# Side-chain swaps in a minibinder against a Wzt C-terminal domain-containing protein

The target is a bacterial Wzt C-terminal domain-containing protein.

Target sequence: MTQRPSALPIELVYSILCDDVRLEVGNKLTFVGVFSAIFVPHLPATILKFAVVHHWRGEGTYLSEVRILSPDRKQAIAASHPASFSIPPGGYADNVTIFANVTLPVTGTYVVQTLVNSALFHEQPLPVGLLSEEEARRFPLVPPIGDRVH

Starting binder sequence: MTELERMYEIGKEIAKRDDVASVSVDASKEGRAGFLTVVTKEKNGQIIISQIIKPLSEEEIELLD

Predicted complex (target, then binder):
């Protein structure tokens, strides 16, 4: 997750994957369920919701976009609308991108790309794997009690 | 121009896109922040929500109802 040097006067301070983001009193964010990988009981799997949070410092106005590429990089599994954001001098900006109903077809290391002004700015891996049989019993897609019971 | 007014102007341009289901600009007095929220609905059932969160000045906070 290393930001490469950029000609733009902007720095990505952090890029975080989490289940949810909450705004708290006093302009604070709580990141709920921070994760570095996704494990599912079977594939293909549809992930109901997760978020990518970017904290920017610098100055200027930029167009940002977030893409999720398949492990072979041949498909964009999901891509956000390009969104303009601005940072006042000495300031910061928080960009939250929520992906819902994203289907992950295969295991492997997906790529979360962040583009600024249509150019690749940052990448981070998103490994996707299968739960073991024991682990799968703990995270069913349909709860065991409610699963197709009669 | 306030940050909320800037967000509103940006939101108007975004709302012209065919793939945009909604655009909103909101503020939270308790959170002391403004939000530009864009919802995109894809035909394959994906939903993507982009939210730009910016702190508001004390002047802007005092103007909120």
């Amino acid at each position: 997750m290393t930001q490469r040097p950029s000609a733009l006067p902007i720095e990505l301070v952090y890029s975080i994957l989490c289940d949810d983001v909450r705004l708290e009193v006093g302009n604070k964010l709580t990141f709920v369920g921070v994760f570095s990988a996704i494990f599912v009981p079977h594939l293909p799997a549809t992930i109901l919701k997760f978020a990518v949070v970017h904290h920017w410092r610098g100055e200027g106005t930029y167009l940002s976009e977030v893409r999720i590429l398949s492990p072979d990089r041949k498909q964009a599994i999901a891509a956000s609308h390009p969104a303009s954001f601005s940072i006042p001098p000495g300031g910061y900006a928080d960009n939250v991108t929520i992906f819902a109903n994203v289907t992950l077809p295969v295991t492997g290391t997906y790529v979360v790309q962040t583009l600024v002004n249509s150019a690749l700015f940052h990448e981070q891996p998103l490994p996707v794997g299968l739960l073991s049989e024991e682990e799968a019993r703990r995270f069913p897609l349909v709860p065991p009690i409610g699963d197709r019971v009669h | 121009m306030t940050e909320l007014e800037r967000m509103y102007e940006i939101g108007k341009e975004i709302a012209k896109r065919d793939d945009v289901a909604s655009v909103s600009v909101d503020a939270s007095k308790e959170g002391r922040a403004g939000f530009l929220t864009v919802v995109t609905k894809e035909k394959n059932g994906q939903i993507i929500i982009s939210q730009i969160i910016k702190p508001l000045s004390e002047e802007e906070i005092e103007l909120l109802d």

Every structure and binding outcome here comes from a prediction, not a measurement.

1. Which direction does predicted binding move when the starting binder, the first parent, takes the swaps T40N and I49D? Result: Steeply downward. In the parent, T40 grazes target H81 and I49 pairs backbones with target I98. The candidate cannot be placed reliably, so its contacts are unknown. Aspartate is a poor strand former and may upset that pairing.

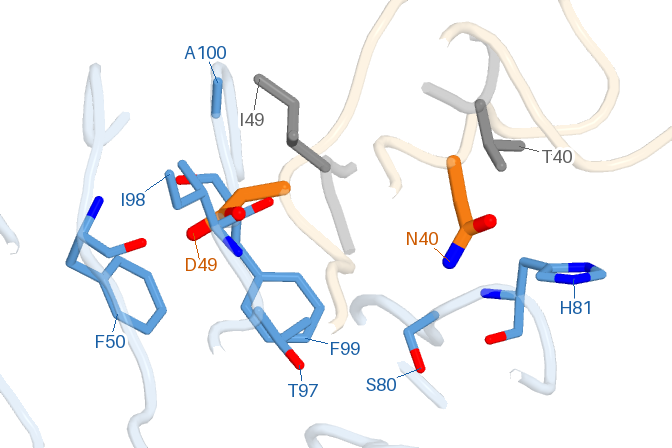
I49D and T40N overlaid on the parent's pose near target H81 and I98, with old side chains gray, new ones orange and target residues blue. In every panel, a dashed line is a polar contact in that particular model; only those that persist from model to model count as bonds in the text.

2. In modelled binding, is the I14Y, Q51G candidate an improvement or a regression? Result: A regression. I14 only brushes target H81, whereas Y14 hydrogen-bonds to the backbone of target P82 and A83 and rests against A83. G51 keeps the backbone bond to target V96, but glycine's flexibility may cost the strand more than the tyrosine adds.

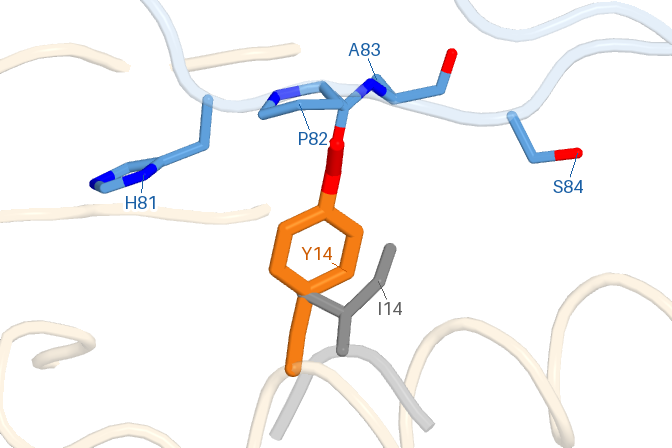
I14Y beside target H81, P82, A83 and S84.

3. Is the I47V, I49E candidate predicted to outperform the parent at binding? Result: No, it underperforms. Both positions keep their backbone bonds, to target A100 and I98 respectively, and E49 adds side-chain contact with I98. A charge beside that hydrophobic residue may be unfavorable, though the smaller V47 could also contribute.

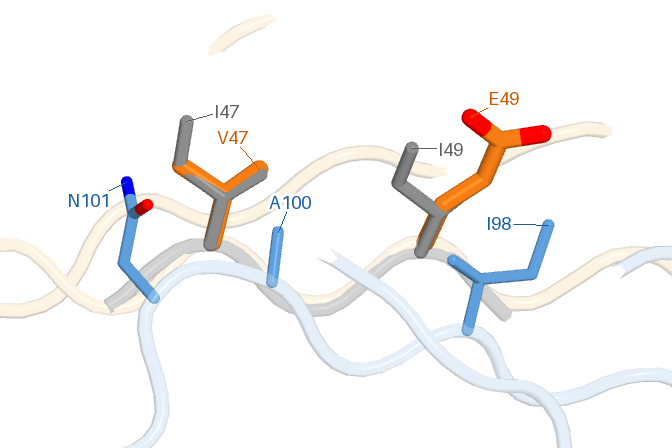
I47V and I49E with target I98, A100 and N101.

4. Up, down or flat: computed binding after E42M and Q51H? Result: Up, and this candidate becomes the parent. E42 has no stable partner, while M42 lies against target H81. H51 keeps the backbone bond to target V96 and adds packing there. The binder's first helix also engages, E3 with target S86 and M7 with A83 and S84, although backbone bonds to target G26 and N27 disappear. Better nonpolar coverage may explain the gain, but neither swap is tested alone.

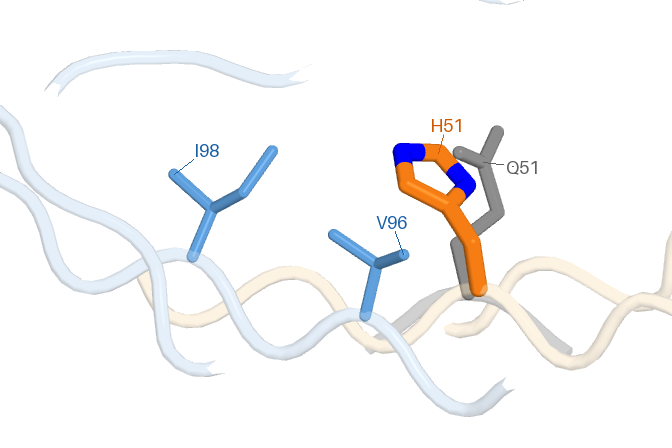
Q51H next to target V96 and I98.

5. With R32K and I47S, is the binder expected to lose grip on the target? Result: Yes, its grip loosens. R32 has a marginal contact with target N27, and K32 holds none consistently. S47 preserves the backbone bond to target A100. The contacts change little, so the cause may be the loss of isoleucine's hydrophobic, strand-favoring side chain.

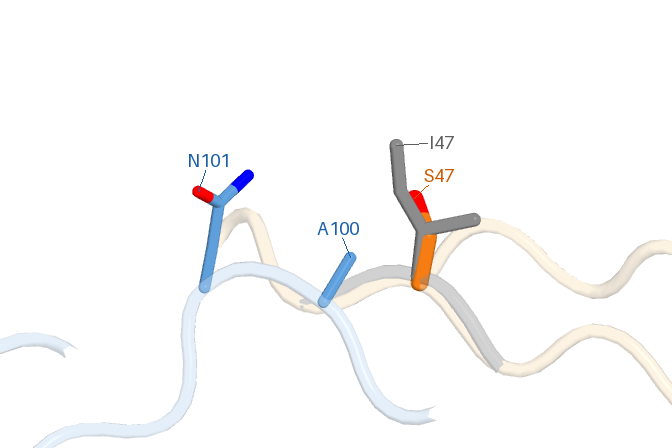
I47S with target A100 and N101.

6. Which way does predicted binding move with I47F and I53N? Result: Far downward. Both backbone bonds survive, and F47 adds packing against target A100. N53 gives up isoleucine's packing on target D94 and hydrogen-bonds to target N27. Asparagine may suit this paired strand poorly, or the ring may fit awkwardly; either way, added contacts do not guarantee a gain.

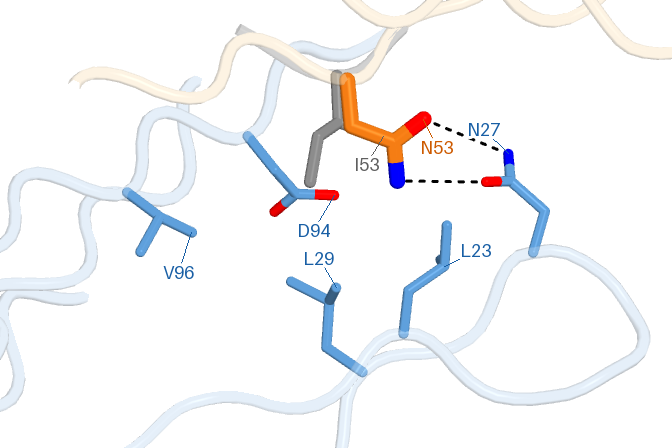
I53N among target L23, N27, L29, D94 and V96.

7. For computed binding, do Q46F and I48V bring an improvement or a regression? Result: A large regression. In the parent, Q46 hydrogen-bonds to the backbone of target I77 and touches A78, while I48 sits against target S80 and F99. The candidate has no trustworthy bound arrangement. Phenylalanine's side chain cannot make that hydrogen bond and valine has less reach, so both swaps are plausible causes.

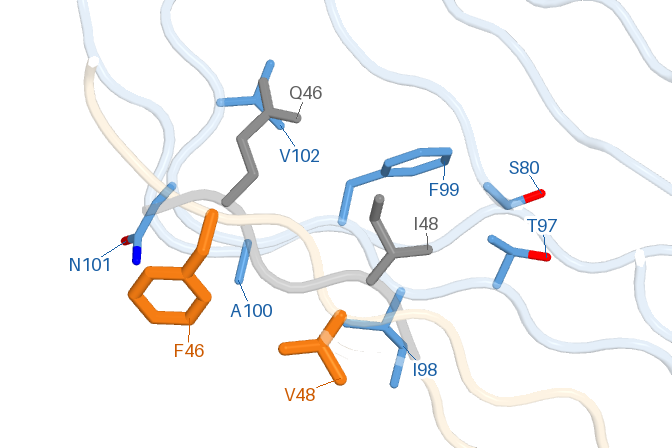
Q46F and I48V overlaid on the parent's pose near target S80, F99 and N101.

8. Does the I48W, I52H candidate outperform the parent in modelled binding? Result: No, it underperforms badly. W48 retains target S80 and F99, reaches A79 and H81, and bonds to the A79 backbone. Where I52 packs against target F85 and N95, H52 keeps F85 and hydrogen-bonds to S86, D94 and N95. Binder I53 loses its packing on target D94. The mostly richer contacts do not explain the drop, though crowding or burial of polar groups might.

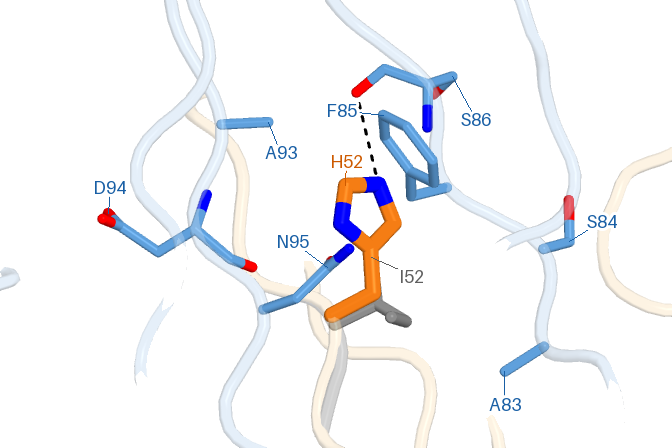
I52H surrounded by target F85, S86, D94 and N95.

9. Up, down or flat: predicted binding after E3D and H51Y? Result: Flat, so neither swap is kept. Like E3, D3 hydrogen-bonds to target S86, and it adds a bond to S84. Y51 extends histidine's packing from target V96 to I98. Binder M42 and A33, however, lose contact with target H81 and N27 respectively, so gains and losses may cancel.

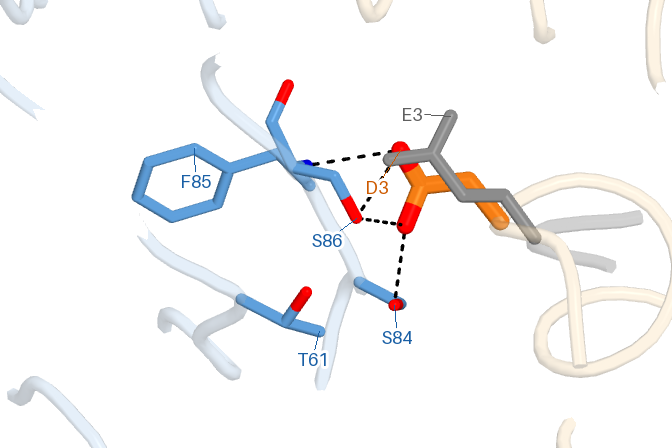
E3D near target T61, S84, F85 and S86.

10. Would M42S and H51L loosen the binder's modelled grip? Result: Yes, greatly. S42 loses methionine's contact with target H81, while L51 preserves both the backbone bond and the packing at target V96. Binder M7 also leaves target A83 and S84. Shortening residue 42 looks the likelier cause, although leucine may be a poor substitute for a ring at 51.

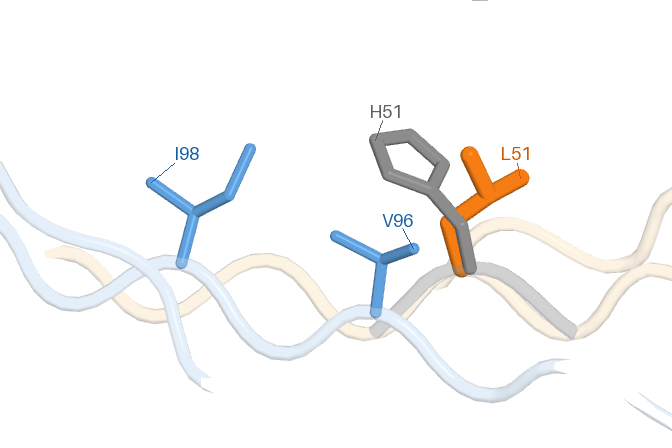
H51L beside target V96 and I98.

11. In which direction do I48W and P55V send computed binding? Result: Sharply downward. The parent sets I48 against target S80 and F99, and P55 against target Y92; the candidate's placement is too uncertain to compare. Tryptophan at 48 now features in two large losses, which suggests it is too bulky, though each time another swap accompanies it.

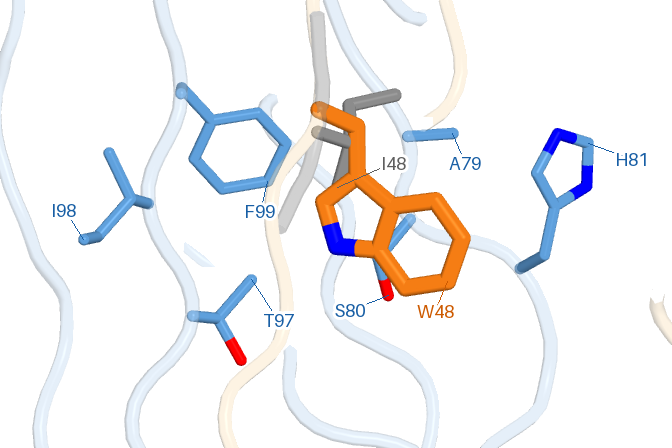
I48W with target A79, S80, H81 and F99.

12. In predicted binding, is the M7Q, T40V candidate an improvement or a regression? Result: An improvement, making it the new parent. M7 leans on target A83 and S84, while Q7 keeps the A83 contact and hydrogen-bonds to the backbone of P82 and S84. V40 settles against target H81, which T40 only skims, although binder R17 loses its hydrogen bond there. An amide facing backbone groups and a nonpolar group facing a ring could both help.

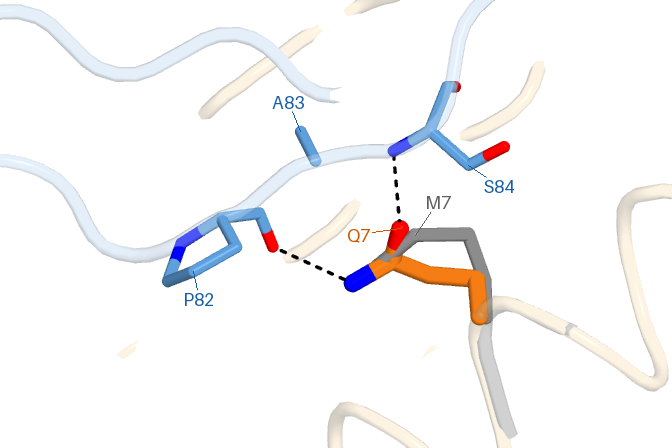
M7Q alongside target P82, A83 and S84.

13. Is the I48T, K54Y candidate expected to outperform the parent at binding? Result: No, it underperforms. T48 keeps target S80 but loses F99, and Y54, like lysine, hardly reaches target S86 and Y92. Binder R17 also slips off target H81. The lost F99 contact suggests that position 48 needs enough hydrophobic bulk to meet that ring.

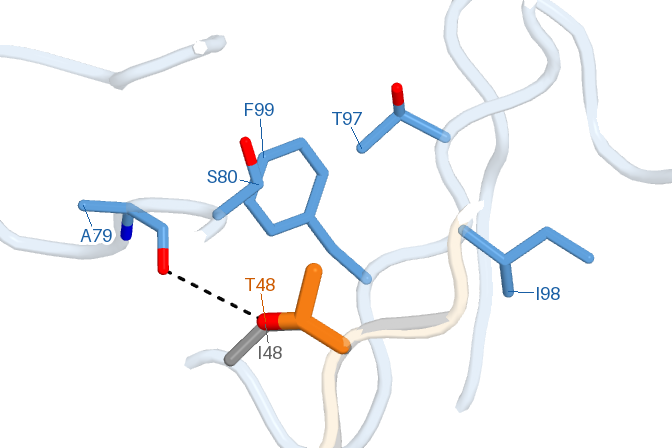
I48T near target A79, S80 and F99.

14. Up, down or flat: modelled binding after Q7Y and I49M? Result: Down. Y7 contacts target S84 and keeps the bond to its backbone, but gives up glutamine's bond to P82 and contact with A83. Binder I10 loses target P82 as well. M49 keeps the backbone pairing with target I98 and adds packing. A less well seated helix may be responsible, though methionine could share the blame.

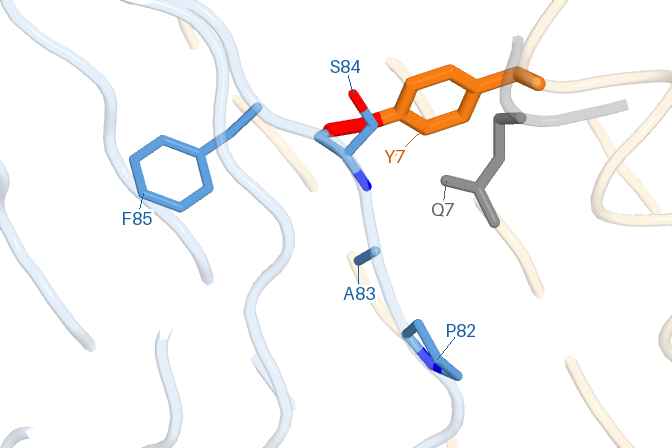
Q7Y with target P82, A83, S84 and F85.

15. With E3A and K54M, is the binder predicted to lose grip? Result: No, its grip tightens greatly, and the candidate becomes the parent. A3 gives up glutamate's hydrogen bonds to target S86, nestles against S84 and F85, and bonds to S84 through its own backbone. M54 packs against target F85 and S86, where lysine makes little contact. Binder R6 gains target L63, while binder P55 leaves target Y92. Removing two charges may let the binder close around target F85, but the swaps' shares cannot be separated.

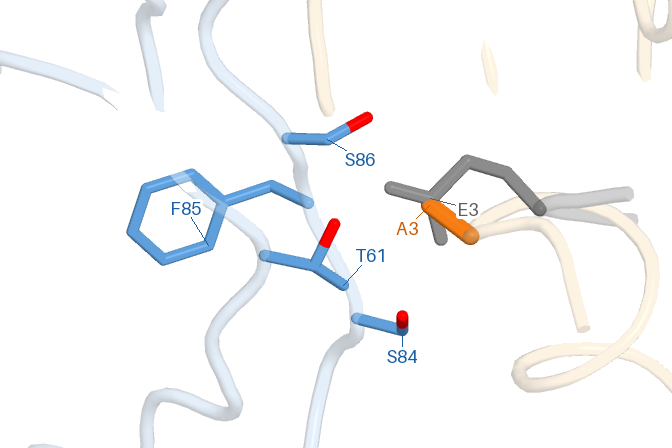
E3A beside target T61, S84, F85 and S86.

16. Which direction does computed binding take with A3Q and G45Y? Result: Downward, by a wide margin. Q3 hydrogen-bonds to target S84 and S86 but loses alanine's packing on S84 and F85, and binder R6 leaves target L63. Y45 merely keeps glycine's backbone bond to target N101. The longer residue at 3 may push the helix away, or position 45 may need glycine's flexibility.

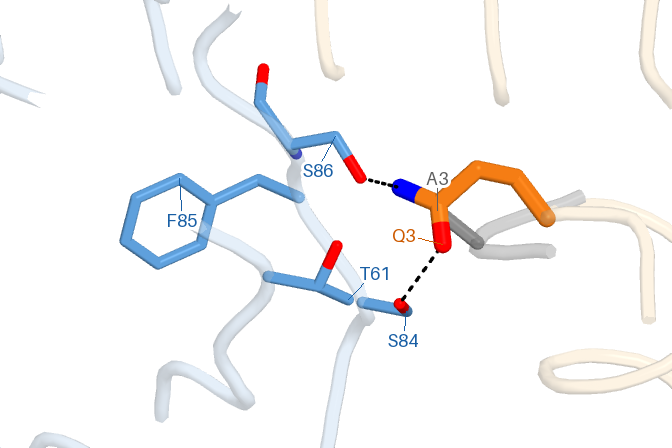
A3Q near target T61, S84, F85 and S86.

17. For expected binding, are F35I and E60F an improvement or a regression? Result: A regression. F35 covers target L23 and N27, whereas I35 scarcely meets L23. Binder position 60 has no lasting target contact before or after. Other contacts shift too, with binder I53 losing target L29 and binder M54 losing target F85. The missing ring at 35 is the more direct explanation, although an indirect effect of F60 remains possible.

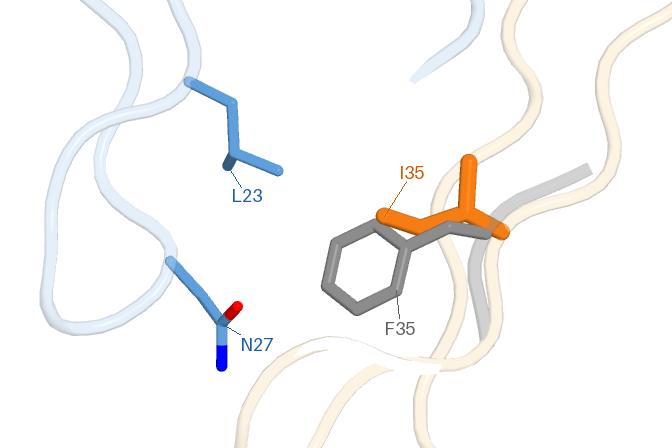
F35I with target L23 and N27.

18. Does the I49E, M54E candidate outperform the parent in predicted binding? Result: No, it falls far short. In the parent, I49 pairs with target I98 and M54 lies on target F85 and S86. No dependable pose emerges for the candidate. Both swaps would put negative charge near hydrophobic target side chains, a likely penalty.

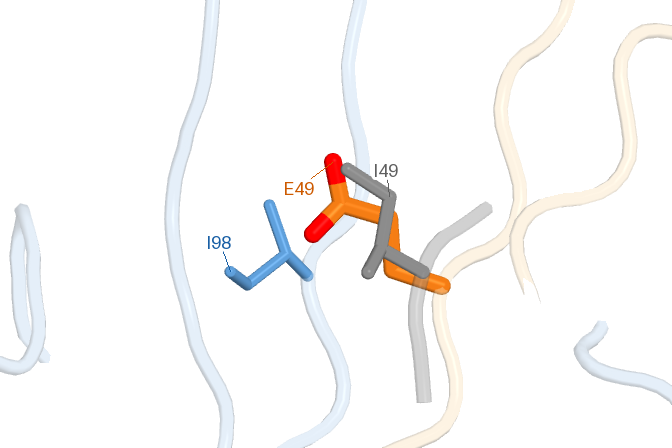
I49E overlaid on the parent's pose beside target I98.

The best design overall is candidate 15, which carries E3A, M7Q, T40V, E42M, Q51H and K54M. It is predicted to bind far better than the starting binder, and its interface is modelled with confidence.

Final binder sequence: MTALERQYEIGKEIAKRDDVASVSVDASKEGRAGFLTVVVKMKNGQIIISHIIMPLSEEEIELLD

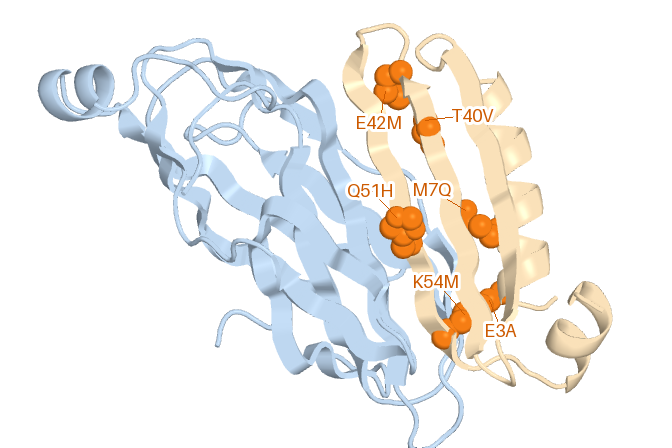
The final complex, with the target pale blue, the binder pale orange and side chains that differ from the start as orange spheres.

The predictions favor a binder strand that pairs edge to edge with the target, joining binder positions 47, 49, 51 and 53 to target A100, I98, V96 and D94. These backbone bonds persist in many poorer candidates, so side chains appear to matter too: isoleucine at 47, 49 and 53, and histidine or perhaps tyrosine at 51. Medium-sized hydrophobic residues suit the strand's other face, with I48 against target S80 and F99, and I52 and M54 around target F85.

Around this core, the predictions favor nonpolar V40 and M42 at target H81, aromatic F35 at target L23 and N27, and small A3 at target S84 and F85. The amides of binder Q7 and Q46 supply hydrogen bonds to the target's backbone.

Because the swaps come in pairs, advice on any single position is an inference. With that caution, the predictions argue against acidic residues at binder positions 49 and 54, polar replacements at 47, 52 and 53, larger or smaller residues at 48, serine at 42, and losing the ring at 35 or 51.